# Nanobody replacements against a Vibrio HPt domain-containing protein

Target, an HPt domain-containing protein from Vibrio: MIDLTHFWNAADHDPVLAQQLAEMYIDTVQQTAAQVDDALNNDDRHMICELVHRLKGSTAILGFSQQQSTLDELYQYSKSATMIELTSMPHDIQTLLSPILDRLRREFTE

Starting nanobody, numbered sequentially along the chain: DVQLVESGGGLVQPGGSLRLSCAASESILSDNVMAWYRQGPGEQRELVAVIDPDDPPSYADSVKGRFTISRDNAKNMVYLLMSNLRPEDTAVYYCNRFYRRPWGQGTQVTVSS

Structure prediction before any mutation:
């Protein structure tokens, strides 16, 4: 299971703030995947890299440090892969972060 | 240097099960994120499942609850247990270190009545 200790610390152990942060993060991941899809349609590697970098930062701030190595790999990939290879990126982002999203949904929004 | 060989594919009916195997030539699993990908006819290769030494496995929404990724570090094996297979799971399945090249030959899974 995803460890929520650091997430609760980020939420100041406040259940209302924790629910708000969980909802914001779930929305951020979904919006990021959509924005990467838009950037792919515009052949915009720079935007793809920026979006992945921001997602890595957002994930770290909420205390999900364990996923940081995998997000680092994704970020390096976004810088070096061909644009054709990056077409799966919106799918891959959601797949990679699904343990966090599923845990937050179970804990705070369902 | 490290070789990864996929096996275990085949023809199965809808609702059936298969276990795919990925044999690594060296002891790499404790240090690497491993993944299964698939590529269906006319489609791009997509991530199906990820197993990290430190994190719980991740799955694509389309396979969640039906597929299980696992590993045996002593045997240098990664597995993908596929259950309740559907025609849309038809693809060549590839095992690799997360976002690394080159790709192996893959193993074909065909789900057809």
């Amino acid at each position: 299971m995803i460890d929520l200790t650091h997430f609760w610390n980020a939420a100041d152990h406040d259940p209302v703030l924790a629910q708000q942060l969980a909802e914001m993060y779930i929305d951020t991941v979904q919006q990021t995947a959509a924005q990467v899809d838009d950037a792919l349609n515009n052949d915009d590697r720079h935007m793809i890299c920026e979006l992945v970098h921001r997602l890595k930062g957002s994930t770290a701030i909420l205390g999900f440090s364990q996923q940081q190595s995998t997000l680092d790999e994704l970020y390096q990939y976004s810088k070096s892969a061909t644009m054709i290879e990056l077409t799966s990126m919106p799918h891959d982002i959601q797949t990679l972060l699904s343990p966090i999203l599923d845990r937050l949904r179970r804990e705070f929004t369902e | 240097d490290v070789q990864l060989v996929e096996s275990g594919g085949g023809l199965v009916q809808p609702g059936g099960s298969l276990r795919l195997s990925c044999a690594a030539s060296e002891s790499i699993l404790s240090d690497n994120v491993m993944a299964w990908y698939r590529q269906g006819p006319g489609e791009q290769r997509e991530l199906v499942a990820v197993i990290d030494p430190d994190d719980p496995p991740s799955y694509a929404d389309s396979v969640k609850g039906r597929f299980t990724i696992s590993r045996d570090n002593a045997k240098n094996m990664v597995y993908l247990l596929m259950s309740n297979l559907r025609p849309e799971d038809t693809a060549v399945y590839y095992c690799n270190r997360f976002y690394r090249r080159p790709w192996g030959q893959g193993t074909q899974v065909t789900v057809s009545s």

All structures and outcomes here are computational predictions, and real binding may differ.

## CDR3 and CDR2 against the target helices

Step 1 puts asparagine in place of Asp54 and glycine in place of both Tyr99 and Arg100, and the nanobody underperforms the starting design in silico. In CDR3, Tyr99 originally rests against target Leu74 and Tyr77 and hydrogen-bonds to target Asp92, while Arg100 forms a salt bridge with target Glu73. Glycine can supply neither side-chain interaction, which may be why no reliable binding mode emerges. Asp54, in CDR2, has no lasting contact to lose.

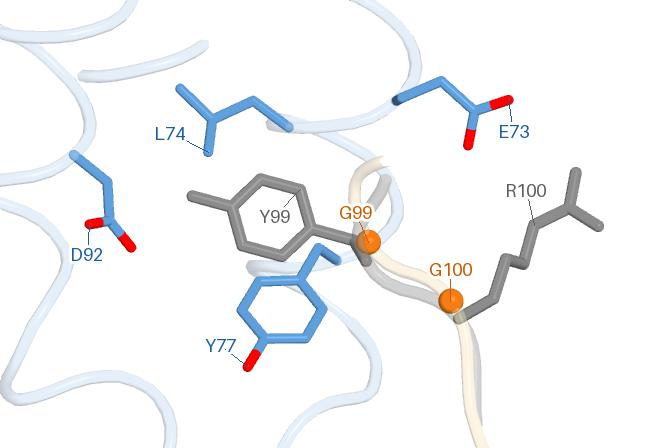
Glycines in place of Tyr99 and Arg100, overlaid on the earlier pose near target Glu73, Leu74, Tyr77 and Asp92, with old side chains gray, new ones orange and target residues blue. Each close-up shows one of several predicted models, with close polar atoms joined by dashes; the description keeps to bonds found in a majority of the models.

In step 2, tryptophan in place of Ser58 is computed to be unfavorable. This CDR2 serine hydrogen-bonds to the backbone of target Leu96 and lies against that residue and target Pro99. The variant cannot be placed with confidence, plausibly because an indole is too bulky so close to the helix.

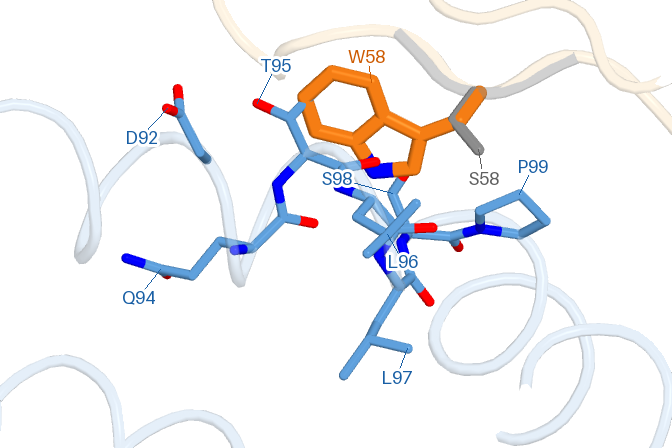
Tryptophan in place of Ser58, overlaid on the earlier pose beside target Thr95, Leu96 and Pro99.

Step 3 combines leucine in place of Phe98 with histidine in place of Tyr99, and it underperforms in silico. Binder Phe98 covers target Thr70, Glu73 and Leu96, and the variant has no dependable pose. Histidine may be too short to reproduce tyrosine's packing and hydrogen bond, but the two replacements are not tested separately.

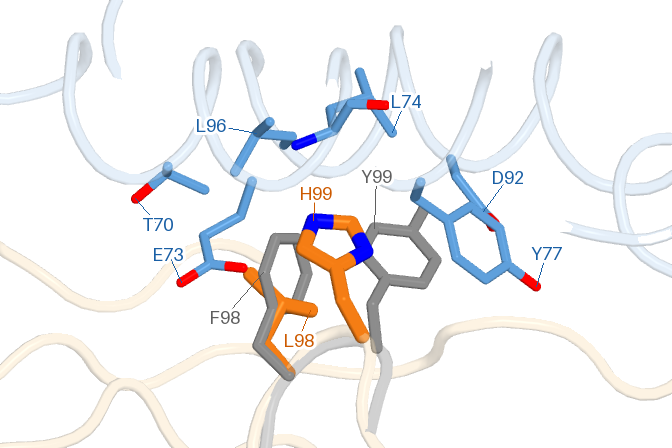
Leucine in place of Phe98 and histidine in place of Tyr99, overlaid on the earlier pose near target Thr70, Glu73, Tyr77 and Asp92.

Step 4, with aspartate in place of Tyr59, tryptophan in place of Phe98 and leucine in place of Tyr99, is computed to be unfavorable. Its docking is uncertain. Leucine lacks the hydroxyl to bond with target Asp92, and tryptophan may crowd the neighboring helix. Binder Tyr59, in CDR2, bonds to target Ser98 through its backbone, so aspartate's effect there is harder to judge.

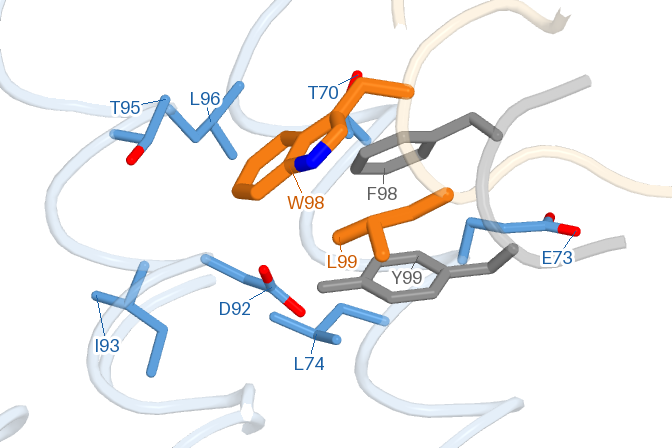
Tryptophan in place of Phe98 and leucine in place of Tyr99, with target Thr70, Glu73, Leu74, Asp92 and Leu96.

## Positions 59 and 99 and their neighbors

Glycine in place of Tyr59, alone in step 5, underperforms in silico. Glycine could in principle keep the backbone hydrogen bond to target Ser98, so the contacts do not explain why the pose becomes unreliable. Added flexibility in the binder strand is one possibility.

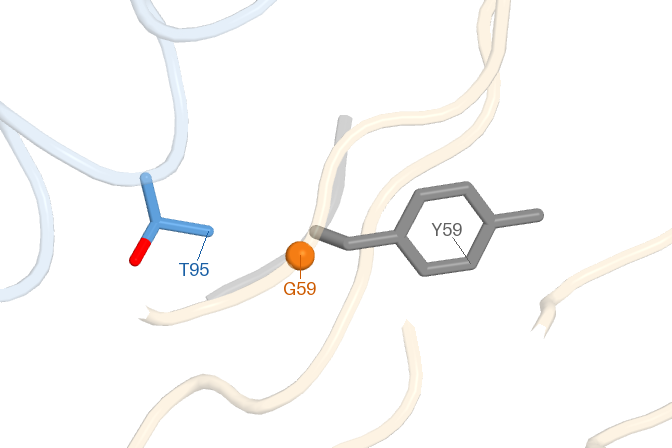
Glycine in place of Tyr59, with target Thr95.

For step 6, methionine in place of Tyr99 with glycine in place of Arg100 is computed to be unfavorable. Methionine is hydrophobic but cannot donate a hydrogen bond to target Asp92, and glycine leaves target Glu73 without its partner. Either loss could account for the unsettled pose.

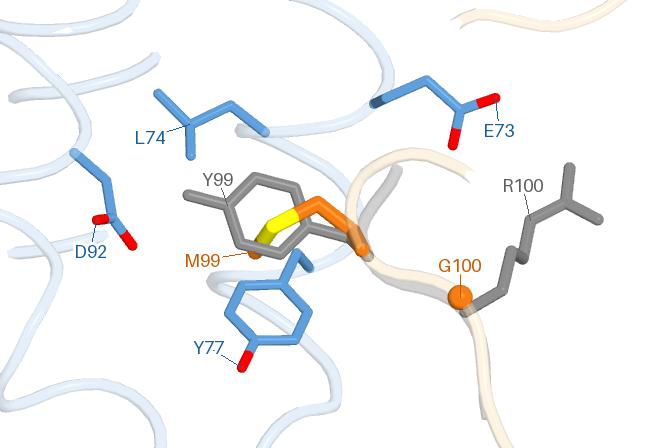
Methionine in place of Tyr99 and glycine in place of Arg100, overlaid on the earlier pose near target Glu73, Leu74, Tyr77 and Asp92.

Step 7 introduces tyrosine in place of Pro56, asparagine in place of Pro57 and arginine in place of Tyr99, and the result underperforms in silico. In CDR2, Pro56 only grazes target Met1 and Ile2, and Pro57 grazes target Pro99, though both may shape the loop. Arginine is probably a poor substitute for a ring beside target Leu74 and Tyr77. No clear pose remains to distinguish these effects.

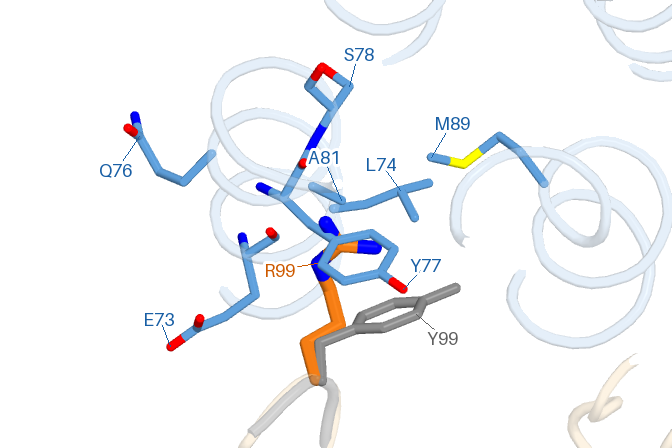
Arginine in place of Tyr99, overlaid on the earlier pose near target Glu73, Leu74 and Tyr77.

## Polar residues of CDR2 and CDR3

Asparagine in place of Asp55 and threonine in place of Ser58 are together computed to be unfavorable in step 8. Binder Asp55 leans on target Gln66, and asparagine keeps its shape while removing its charge. Threonine keeps a hydroxyl but adds a methyl group near target Leu96. The doubtful docking after such mild changes suggests that at least one site is sensitive.

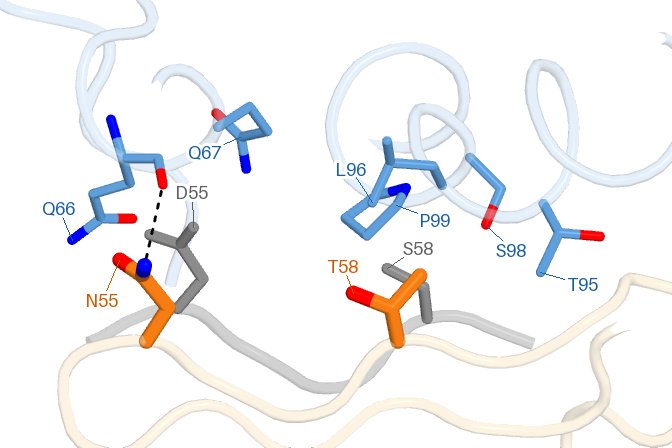
Asparagine in place of Asp55 and threonine in place of Ser58, with target Gln66, Gln67, Leu96 and Pro99.

Step 9 places glutamate in place of Asp52, glycine in place of Asp55 and isoleucine in place of Tyr99, and it too underperforms in silico. Binder Asp52, in CDR2, only brushes target Ser69 and Thr70. The likelier costs are the side chain removed from beside target Gln66 and the missing tyrosine ring and hydroxyl, although the pose is too uncertain to confirm this.

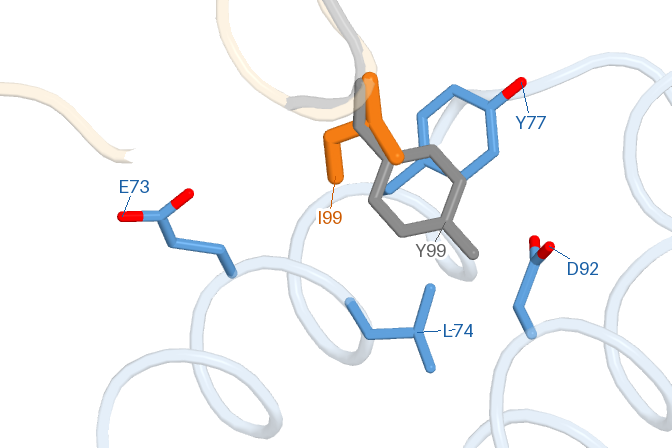
Isoleucine in place of Tyr99, with target Glu73, Leu74, Tyr77 and Asp92.

In step 10, glycine in place of Arg101 is computed to be unfavorable. This CDR3 arginine forms a salt bridge with target Glu85, and without it the nanobody finds no convincing position. The single replacement suggests that the charge pair helps anchor the loop.

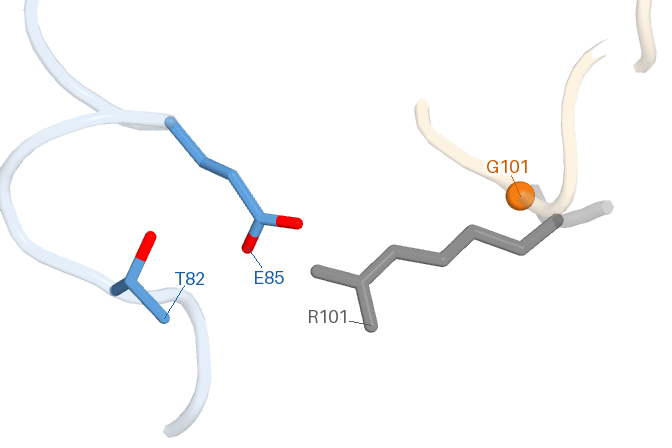
Glycine in place of Arg101, with target Thr82 and Glu85.

The variant in step 11, with asparagine in place of Asp54, glutamate in place of Ser58 and tyrosine in place of Phe98, underperforms in silico. Its placement is again unreliable. Glutamate brings length and charge to serine's close fit against target Leu96, and tyrosine adds a hydroxyl near target Thr70 and Glu73. Either could be disruptive, and the part played by position 54 is unknown.

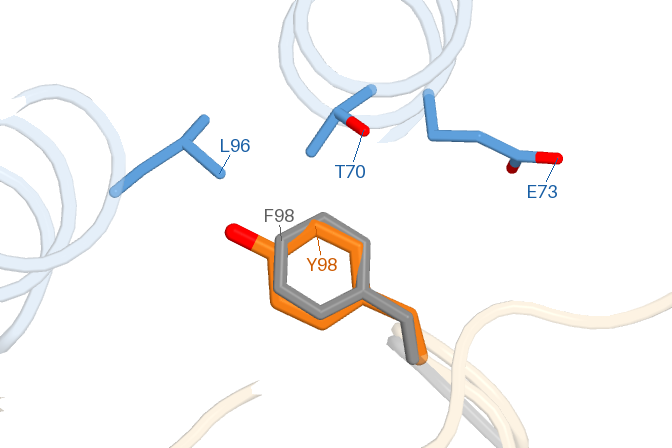
Tyrosine in place of Phe98, overlaid on the earlier pose near target Thr70, Glu73 and Leu96.

## Positions 57 and 101

Step 12, aspartate in place of Pro57, outperforms the starting design in silico by a wide margin and is carried forward. Like proline, the aspartate hardly reaches target Pro99. New packing appears elsewhere, between framework Gln44 and target Ile84 and between binder Pro56 and target Met1. The benefit therefore seems indirect, perhaps from a CDR2 loop that settles differently.

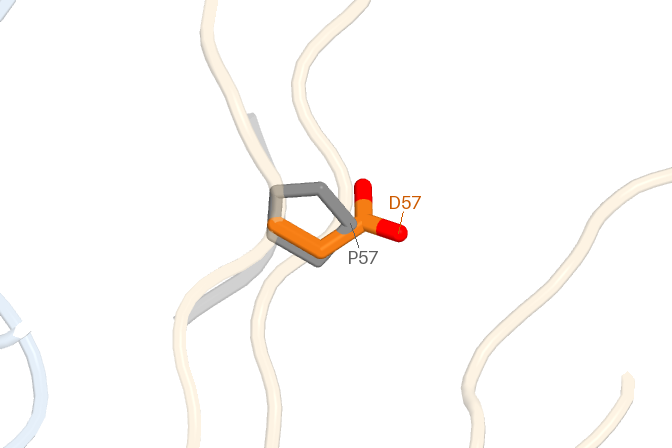
Aspartate in place of Pro57, with no target residue near enough to draw.

Tyrosine in place of Asp57, in step 13, is computed to be strongly unfavorable against the best design so far. The pose becomes unreliable, which aspartate's faint contact with target Pro99 does not explain. A small acidic residue may suit the loop better than a large ring.

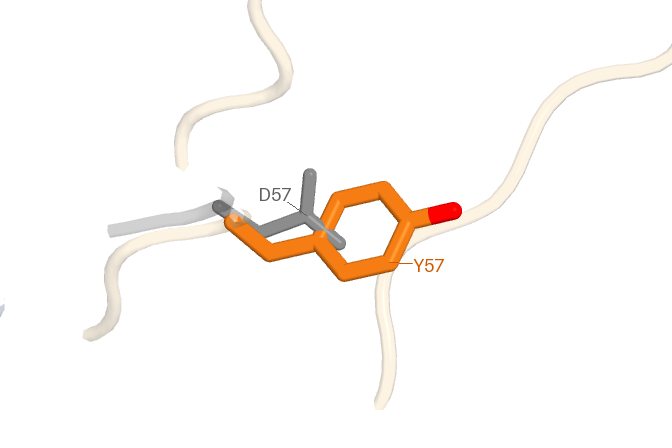
Tyrosine in place of Asp57, with no target residue within drawing range.

In step 14, lysine in place of Arg101 is computed to be roughly neutral, and arginine is retained. Lysine preserves the salt bridge with target Glu85. Together with the glycine result, this suggests that the site needs a long, positive side chain and accepts either kind.

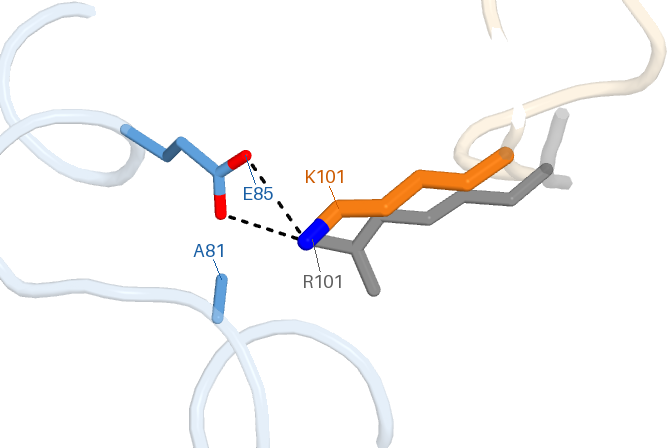
Lysine in place of Arg101, with target Ala81 and Glu85.

## The loops around target Gln66 and Thr70

Step 15 pairs phenylalanine in place of Asp52 with lysine in place of Arg100, and it greatly outperforms the best design so far in silico. Both are kept. Where aspartate merely skims target Thr70, the ring lies against target Gln66, Gln67, Thr70 and Leu96, while lysine maintains the salt bridge with target Glu73. Binder Asp55 gains packing with target Ile2 and a hydrogen bond to target Gln67, and binder Tyr59 loses its backbone bond to target Ser98. The surface newly covered by the ring is the likeliest source of the gain, though neither replacement is tested alone.

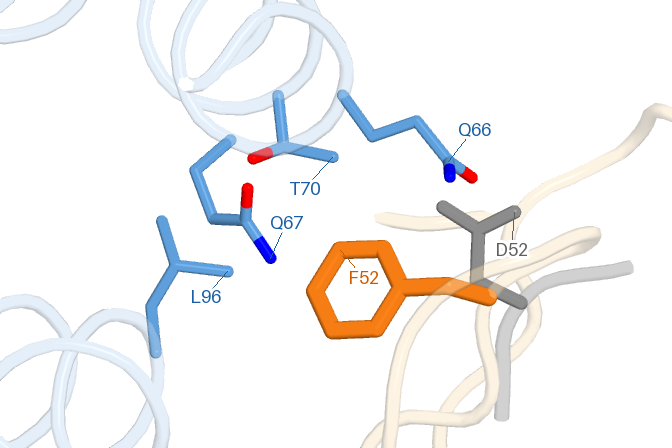
Phenylalanine in place of Asp52, with target Gln66, Gln67, Thr70 and Leu96.

With arginine in place of Pro56, glutamine in place of Tyr59 and leucine in place of Arg101, step 16 is computed to be highly unfavorable. No trustworthy pose results. Binder Pro56 by now sits against target Met1 and Ile2, a nonpolar contact that arginine may suit poorly, and leucine cannot pair with target Glu85. Binder Tyr59 has only marginal contact with target Thr95 and Ser98, but may still support the strand.

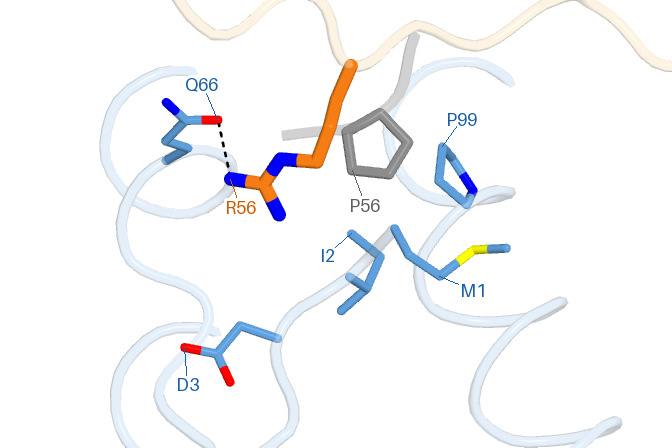
Arginine in place of Pro56, with target Met1, Ile2, Asp3, Gln66 and Pro99.

Step 17 brings serine in place of Leu29, isoleucine in place of Asp31 and leucine in place of Phe98, and it outperforms the best design so far in silico. All three are kept. The CDR1 positions 29 and 31 have no persistent target contact before or after. Binder Leu98 still meets target Thr70 and Glu73 but gives up target Leu96, as do binder Phe52 and Ser58, and binder Val33 loses contact with target Thr70. These losses do not explain the improvement, but the result shows that position 98 need not be aromatic in this setting.

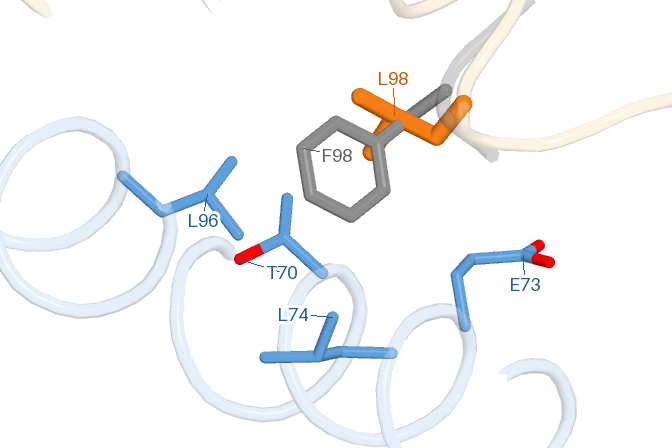
Leucine in place of Phe98, with target Thr70, Glu73, Leu74 and Leu96.

## The interface as a whole

The best design overall comes from step 17 and far outperforms the start in silico, with a confidently predicted interface. It carries Ser29, Ile31, Phe52, Asp57, Leu98 and Lys100.

Its sequence: DVQLVESGGGLVQPGGSLRLSCAASESISSINVMAWYRQGPGEQRELVAVIFPDDPDSYADSVKGRFTISRDNAKNMVYLLMSNLRPEDTAVYYCNRLYKRPWGQGTQVTVSS

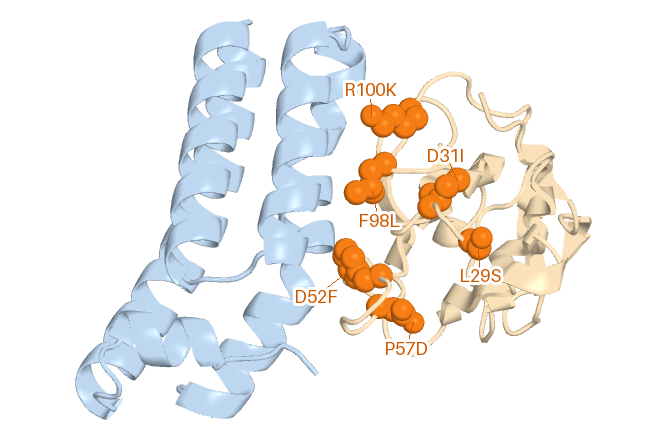
The final complex, with the target pale blue, the binder pale orange and side chains that differ from the start as orange spheres.

The predictions favor a CDR3 that combines packing with positive charge. Binder position 98 takes leucine or phenylalanine against target Thr70 and Glu73. Binder Tyr99 offers a ring to target Leu74 and Tyr77 and a hydrogen bond to target Asp92; every variant lacking it underperforms, though always alongside other replacements. Lysine or arginine at positions 100 and 101 matches target Glu73 and Glu85, respectively.

In CDR2, the favored pattern is phenylalanine at 52 over target Gln66 and Thr70, Asp55 bonding to target Gln67, and Pro56 against target Met1 and Ile2. Aspartate is preferred at 57, apparently for indirect reasons. A small serine suits 58, where it ends up bonded to the backbone of target Thr95 and resting on target Pro99.

The unchanged framework also carries part of the modelled interface. Binder residues 44 to 47 run along target Ile84, Ser88, His91, Asp92, Thr95 and Leu96, partly through backbone hydrogen bonds, and binder Lys64 pairs with target Asp102. The predictions argue against large rings at 57 or 58, glycine at 59, and removal of the positive charge at 101.